Researcher: The target is an ACT domain-containing protein from Paenibacillus.

Target sequence: MSFSFFIRTQFTFYTQDRTLSCILSGISGAHVNITGFVQSKKSNRLNLVRLVAGSADVESANDLRIVRKVLASSGVKLHEAKVCQIRKITPGVPGALKAIFGALWCKVKVIAMYAGESNRIFVYVSDLNKAIRTLSQINVHQYKKKCRRSG

Starting minibinder: GKRRKVTYTVPPEDVDYFENEETGEFSLFFRTDDPKFSRVLLLFDKDGKLIVGFLYYKDKDDKKQATSAKLRKDDDGNYVITIEYISDDDD

Computed backbone of the complex, before any changes:
């Protein structure tokens, strides 16, 4: 099983509902697309947000600059990280999440995994370069129950 | 297949660089103005030897794997990246 992937910028921040609504409106009003997005409540008034700007295919420096500006003007504490964008799995399989997680969980910590536009899957990991090495193999092993291959 | 070589000069502000300080491995991700390949991903070991590299086609959902790559900086501080790959004679 082989993976086609690229690297994208993930923006991570905590914010309240009103500020999140303003952030999303600001990004949209500046004509920047959001191709990956996950929001979860951490408490009644606090959201954890992970956001990937641009199209499913293209990350532009201009889009990143605009998002940084919107987030700065909103007063949020911004964290940026590079994440894997899984574009294609060959051969095509049902259970893309199983294949991606199975390839990575024994090698790196999978901190976040979420779907985006055009069936892309974003994966935020503890060691990006180790994930690149793992996913770049011609035949990537998937671990099911144990982290050893002697089976 | 034919050996091919391509060289890109990229300002440091246009390169996404990531280094694992524990291993010394480092990666570069950048866009190009090449009519053939629009994006490049390279991973090097601590000694600057290529571990893995991909050149992504501009006009189709496909890639070529690099067989080697060399990285230097020019006098202006730009990255100069020379990549070798094998073509199918139709490239």
């Amino acid at each position: 099983m082989s993976f086609s992937f690229f690297i994208r910028t993930q923006f991570t921040f905590y914010t309240q509902d009103r500020t999140l609504s303003c952030i999303l409106s600001g990004i949209s009003g500046a004509h920047v697309n959001i191709t990956g997005f996950v929001q979860s409540k951490k408490s009644n008034r606090l959201n954890l947000v992970r956001l990937v700007a641009g199209s499913a295919d293209v990350e532009s420096a201009n889009d990143l600059r605009i998002v940084r500006k919107v987030l700065a003007s909103s007063g949020v504490k911004l964290h940026e990280a590079k994440v894997c964008q899984i574009r294609k799995i060959t051969p095509g399989v049902p259970g893309a999440l199983k294949a991606i997680f199975g390839a990575l969980w024994c090698k790196v910590k999978v901190i976040a995994m979420y779907a985006g536009e055009s069936n892309r899957i974003f994966v935020y990991v503890s060691d990006l370069n180790k994930a690149i090495r793992t996913l770049s193999q011609i035949n990537v092993h998937q671990y099911k129950k144990k982290c050893r291959r002697s089976g | 297949g034919k050996r091919r070589k391509v060289t890109y000069t990229v300002p440091p502000e246009d390169v996404d660089y990531f280094e694992n300080e524990e291993t010394g491995e480092f990666s570069l991700f950048f866009r190009t103005d090449d009519p053939k390949f629009s994006r490049v991903l390279l991973l090097f070991d601590k000694d600057g030897k290529l571990i893995v590299g991909f050149l992504y086609y501009k006009d189709k959902d496909d890639k070529k794997q690099a067989t080697s790559a060399k990285l230097r900086k020019d006098d202006d501080g730009n990255y100069v990246i020379t990549i070798e790959y094998i073509s199918d004679d139709d490239d």

Modeller: All structures and outcomes here are computed predictions, untested by experiment.

Researcher: The first trial makes the binder swaps p.Asp16Arg, p.Glu25Tyr and p.Phe54Tyr. Asp16 salt-bridges target Lys82 near Glu59, Glu25 bonds to target Asn129 and Arg133, and Phe54 touches target Phe5 and Ser136. Does the binder hold on any differently?

Modeller: Yes, its predicted hold is far weaker, so the start remains the parent. No reliable binding position emerges. Losing the salt bridge to target Arg133 may contribute.

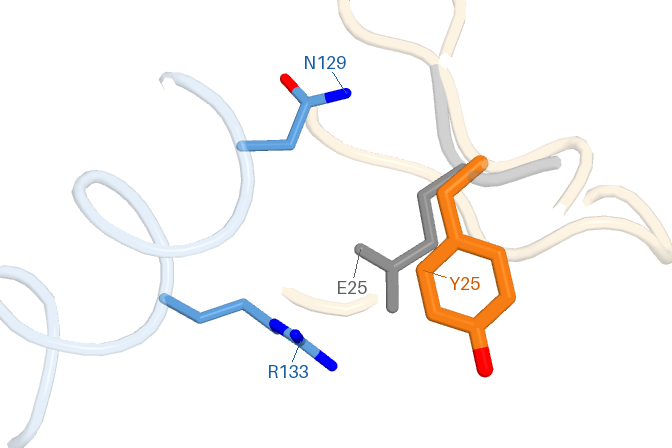
p.Glu25Tyr overlaid on the parent's pose near target Asn129 and Arg133, with the old side chain gray, the new orange and target residues blue. Dashes in these pictures mark polar contacts in a single prediction; the text counts only contacts that most of the models share.

Researcher: Give me a call on p.Asp16Leu with p.Ile51Val: keep, cut, or indifferent? Asp16 sits by target Lys82 and Glu59, and Ile51 against target Arg133.

Modeller: Keep; predicted binding improves greatly, making this the parent. Leu16 lies against target Ile7, Arg8, Glu59 and Lys82, while Val51 still meets Arg133. Leucine probably relieves repulsion from Glu59 and covers the nonpolar stems of the charged side chains, though neither swap appears alone.

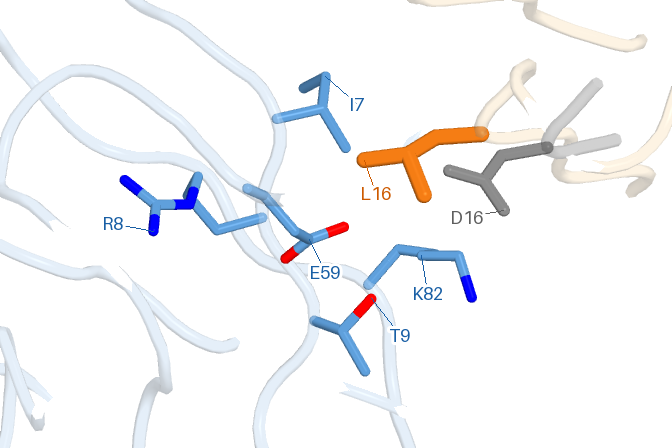
p.Asp16Leu with target Ile7, Arg8, Glu59 and Lys82.

Researcher: What's the verdict on p.Leu16Ala with p.Phe18Tyr? Leu16 covers that patch, and Phe18 touches target Leu128 and Asn129.

Modeller: Unfavorable: much weaker predicted binding. Tyr18 keeps those contacts, but Ala16 only grazes target Lys82, suggesting that alanine is too short to fill the patch.

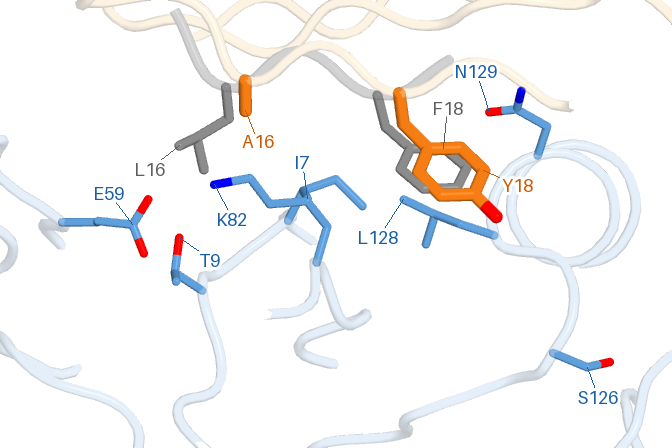
p.Phe18Tyr and p.Leu16Ala with target Ile7, Lys82, Leu128 and Asn129.

Researcher: Binder Phe29 touches target Phe6 and Ile7, Phe54 meets target Ser136, and Tyr56 contacts target Phe6 and bonds to Phe5's backbone. Do p.Phe29Leu, p.Phe54Tyr and p.Tyr56Met change the hold?

Modeller: Yes, the modelled hold falls sharply, with no dependable docking. Removing aromatic rings around target Phe6, along with the hydroxyl of binder Tyr56, may be responsible.

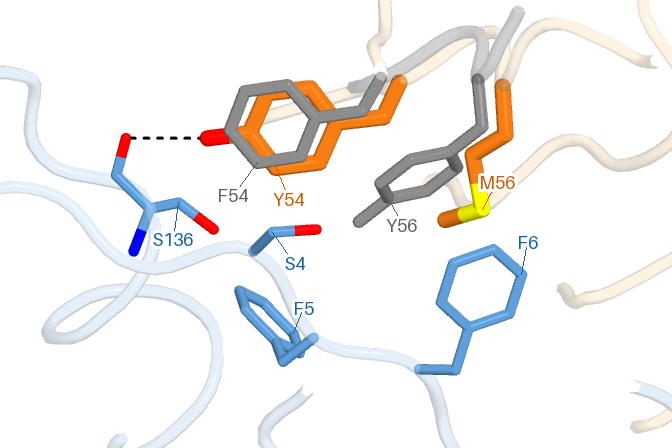
p.Phe54Tyr and p.Tyr56Met with target Phe5, Phe6 and Ser136.

Researcher: Keep or cut p.Tyr17Trp, p.Glu25Val and p.Leu43Ile? Tyr17 brushes target Lys82, Glu25 pairs with target Arg133, and Leu43 rests on target Asn129, Ile132 and Arg133.

Modeller: Cut; computed binding is far worse, and the binder's placement is uncertain. Valine cannot form the salt bridge, and isoleucine's branching may fit the target helix poorly.

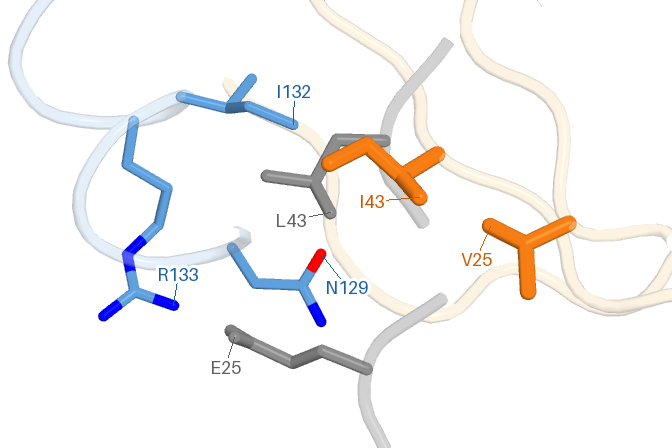
p.Leu43Ile and p.Glu25Val with target Asn129, Ile132 and Arg133.

Researcher: What's the verdict on p.Glu19Lys with p.Arg39Lys? Glu19 skims target Asn129, while Arg39 touches target Phe6 and bonds to Asp57's backbone.

Modeller: Unfavorable: far weaker predicted binding. Both lysines preserve the old contacts, so those don't explain the drop.

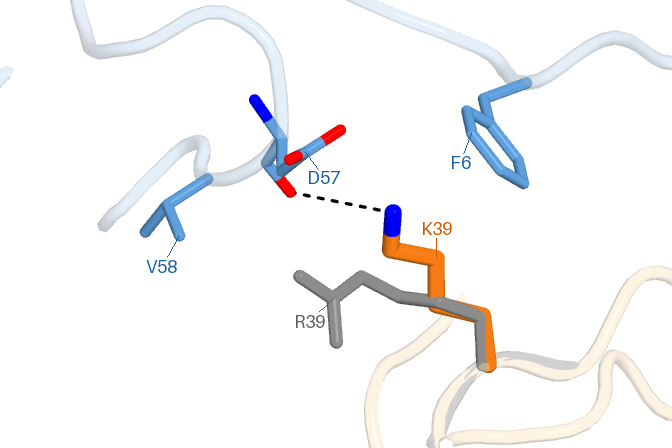
p.Arg39Lys with target Phe6, Asp57 and Val58.

Researcher: Does the hold change with p.Leu16Ser and p.Asn20Asp? Leu16 covers the patch around target Ile7, and Asn20 lightly touches target Asp127 and Asn129.

Modeller: Yes, it is predicted to weaken greatly, leaving no convincing complex. Serine probably sacrifices leucine's packing, and the new aspartate may repel target Asp127.

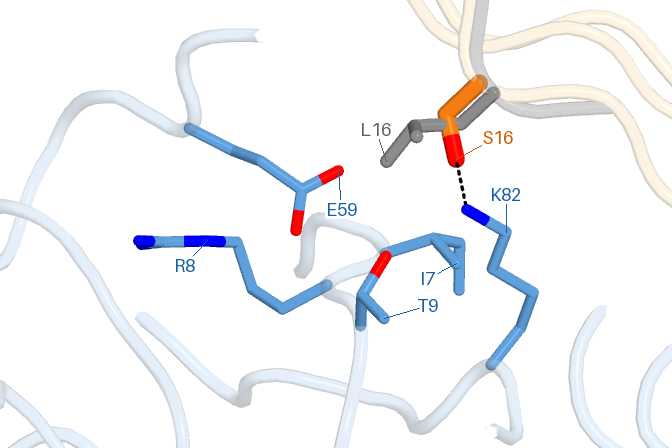
p.Leu16Ser with target Ile7, Arg8, Glu59 and Lys82.

Researcher: Your call on p.Phe18Leu, p.Glu19Tyr and p.Phe29Met? Phe18 meets target Leu128 and Asn129, Glu19 grazes the latter, and Phe29 touches target Phe6 and Ile7.

Modeller: Cut; expected binding is much worse. Both replacements for phenylalanine may pack less well, but the geometry is too uncertain to assign blame.

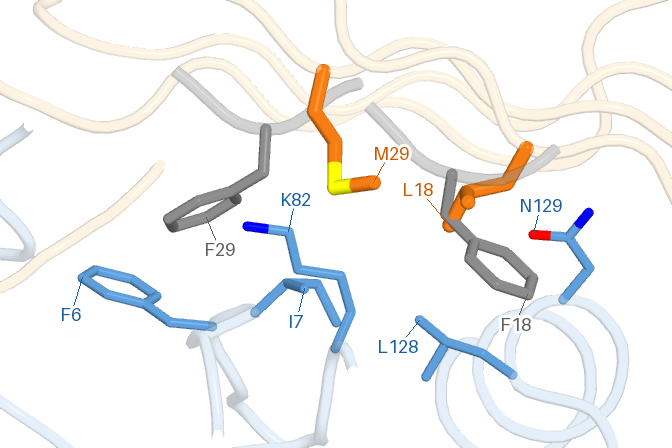
p.Phe18Leu and p.Phe29Met with target Phe6, Ile7, Leu128 and Asn129.

Researcher: And the verdict on p.Phe18Asn, p.Arg39Glu and p.Val51Ile? Phe18 lies on target Leu128 and Asn129, Arg39 contacts target Phe6 and Asp57, and Val51 meets target Arg133.

Modeller: Favorable: much stronger predicted binding, and this becomes the parent. Asn18 still touches target Leu128 and adds backbone and side-chain hydrogen bonding to Asn129. Glu39 keeps target Phe6 but releases Asp57, and Ile51 stays on target Arg133. Binder Tyr17, Arg31 and Lys63 gain hydrogen bonds to target Lys82, Asp57 and Phe3, respectively. Better polar pairing plausibly helps, though credit belongs to the combination.

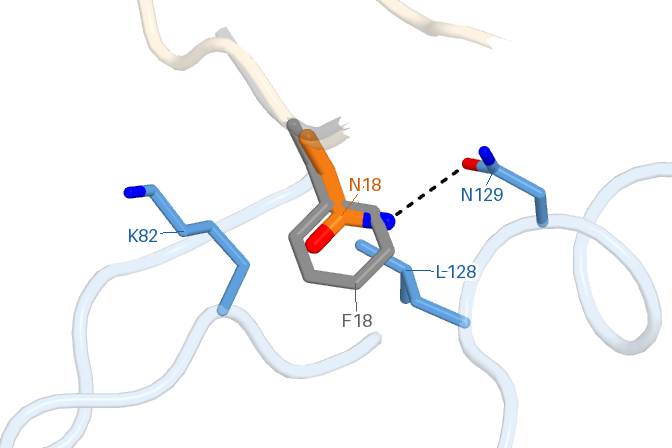
p.Phe18Asn with target Lys82, Leu128 and Asn129.

Researcher: Binder Phe26 only brushes target Asn129, and binder Gln65 has no lasting partner. Do p.Phe26Tyr and p.Gln65Arg alter the hold?

Modeller: Yes, it is predicted to hold on better, and both swaps join the parent. Tyr26 remains peripheral, while Arg65 bonds to the backbone of target Ser136. Arginine's longer reach may explain the gain, despite binder Arg31 losing its bond to target Asp57, but the swaps aren't separated.

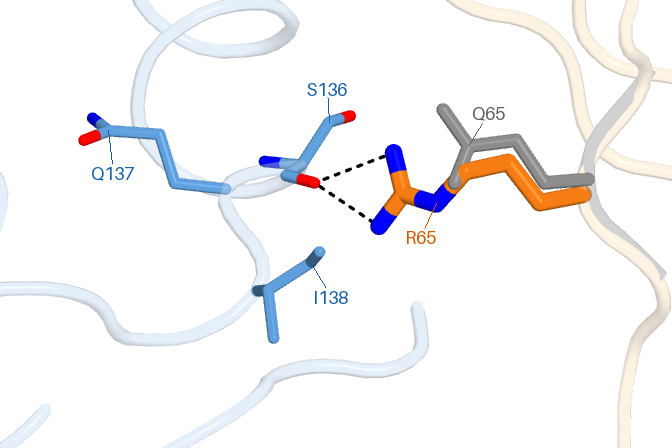
p.Gln65Arg with target Ser136, Gln137 and Ile138.

Researcher: Keep or cut p.Leu16Glu, p.Tyr17Gln and p.Glu25Lys? Leu16 touches target Ile7, Arg8 and Lys82, Tyr17 makes a backbone bond with that lysine, and Glu25 engages target Asn129 and Arg133.

Modeller: Cut; predicted binding falls steeply, with no trustworthy arrangement. Like charges may be the trouble: Glu16 would sit near target Glu59, and Lys25 near target Arg133.

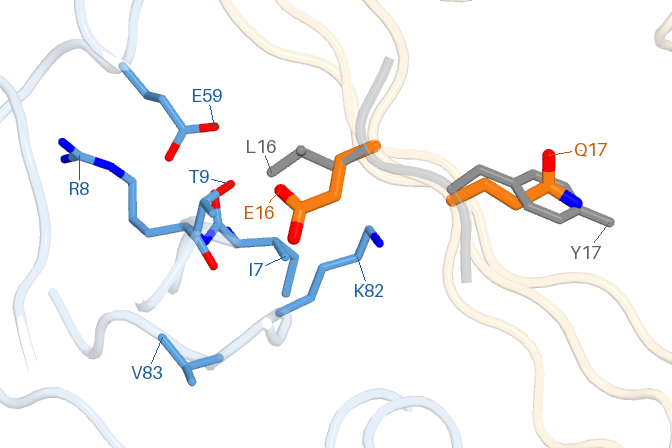
p.Leu16Glu and p.Tyr17Gln overlaid on the parent's pose near target Ile7, Glu59 and Lys82.

Researcher: What's the verdict on p.Asn18Phe, p.Phe54Asn and p.Lys63Tyr? Asn18 bonds to target Asn129, Phe54 rests on target Ser136, and Lys63 bonds to target Phe3's backbone.

Modeller: Unfavorable: much weaker modelled binding. Phe18 touches target Leu128 and Asn129 without hydrogen bonding, and Asn54 and Tyr63 make only glancing contact. Those losses seem to outweigh gains such as a salt bridge from binder Glu39 to target Arg87.

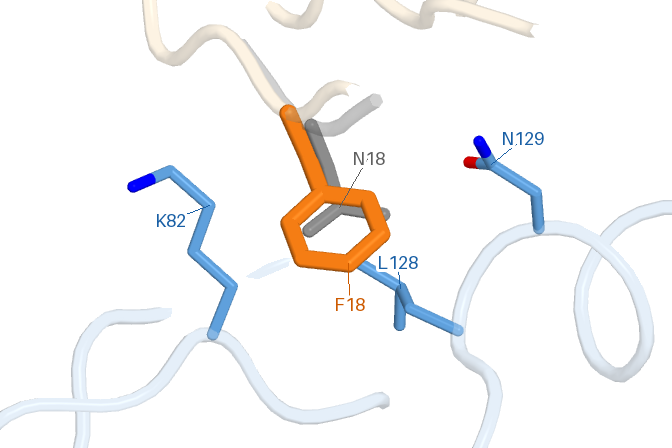
p.Asn18Phe with target Lys82, Leu128 and Asn129.

Researcher: Is the hold different with p.Phe29Trp, p.Ile51Gln and p.Lys63Tyr? Phe29 lies against target Phe6 and Ile7, Ile51 now just grazes target Arg133, and Lys63 bonds to target Phe3.

Modeller: Yes, the computed hold is far weaker. Gln51 meets target Arg133, Trp29 keeps only target Ile7, and Tyr63 trades the hydrogen bond for contact with target Ser4. Binder Leu16 also leaves target Ile7 and Arg8, perhaps because the bulky tryptophan shifts the neighboring strand.

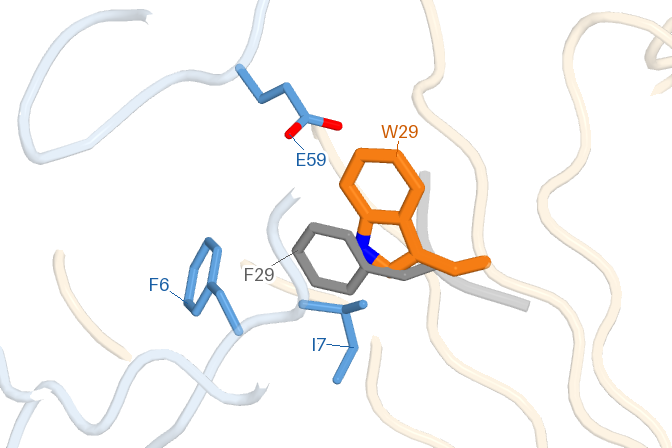
p.Phe29Trp with target Phe6, Ile7 and Glu59.

Researcher: Your call on p.Phe29Asp with p.Tyr56Arg? Both old rings touch target Phe6, and Tyr56 bonds to target Phe5's backbone.

Modeller: Cut; predicted binding worsens greatly. Asp29 bonds to target Ile7's backbone. Arg56 touches target Phe6 and salt-bridges Asp57, but loses the Phe5 bond and approaches the target's positive Arg87. The new polar contacts apparently cannot replace aromatic packing, and binder Leu16 again loses target Ile7 and Arg8.

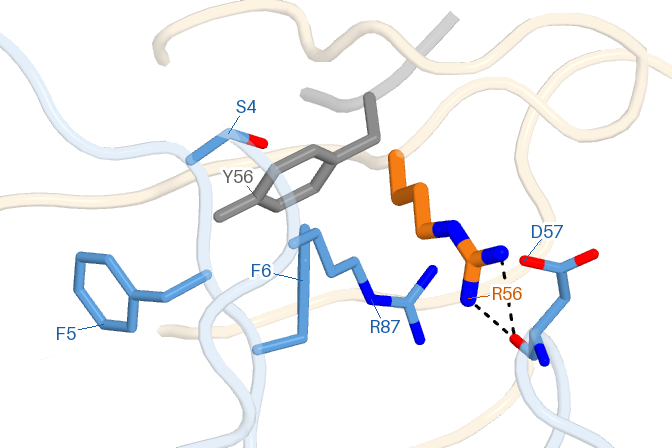
p.Tyr56Arg with target Phe5, Phe6, Asp57 and Arg87.

Researcher: What's the verdict on p.Leu16Ser with p.Tyr17Phe? Leu16 covers target Ile7, Arg8 and Lys82, and Tyr17 has its backbone bond to that lysine.

Modeller: Unfavorable: far weaker expected binding. Ser16 merely skims target Glu59 and Lys82, and Phe17 makes no stable contact. Phenylalanine could form the same backbone bond, so its loss may reflect a strand loosened without leucine.

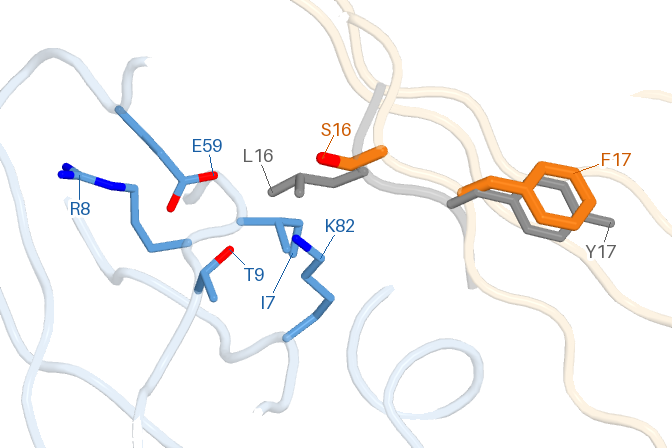
p.Leu16Ser and p.Tyr17Phe with target Ile7, Arg8, Glu59 and Lys82.

Researcher: Which design ranks best overall?

Modeller: The one carrying p.Asp16Leu, p.Phe18Asn, p.Phe26Tyr, p.Arg39Glu and p.Gln65Arg, with Ile51 restored. It is predicted to bind far better than the start, with a confidently modelled interface.

Final sequence: GKRRKVTYTVPPEDVLYNENEETGEYSLFFRTDDPKFSEVLLLFDKDGKLIVGFLYYKDKDDKKRATSAKLRKDDDGNYVITIEYISDDDD

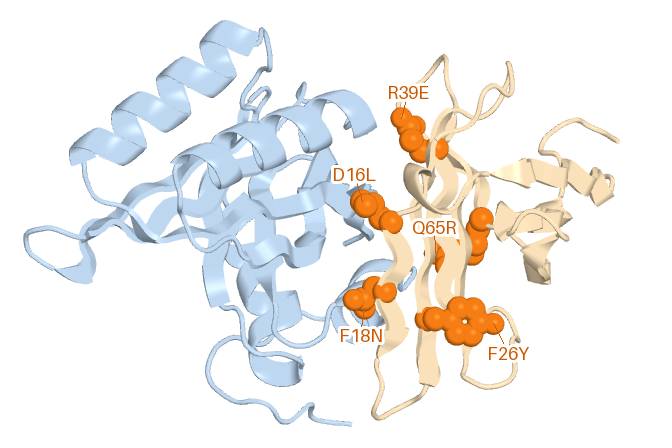
The final complex, with the target pale blue, the binder pale orange and side chains that differ from the start as orange spheres.

Researcher: What does this target want from a binder?

Modeller: The predictions favor nonpolar packing along the target strand from Phe5 to Arg8, supplied by binder Leu16, Phe29, Leu41 and Tyr56. At the target helix, they favor binder Asn18 and Ser27 hydrogen-bonding to Asn129, acidic binder Glu25 opposite Arg133, and hydrophobic binder Leu43, Val52 and Phe54 around Ile132 and Ser136. At the edges, long hydrogen-bond donors at binder positions 63 and 65 reach the target's backbone.

They disfavor small or charged residues at binder position 16, removing the acid at 25, and replacing the rings at 29, 54 or 56. Every trial combines swaps, so each single-position preference remains an inference.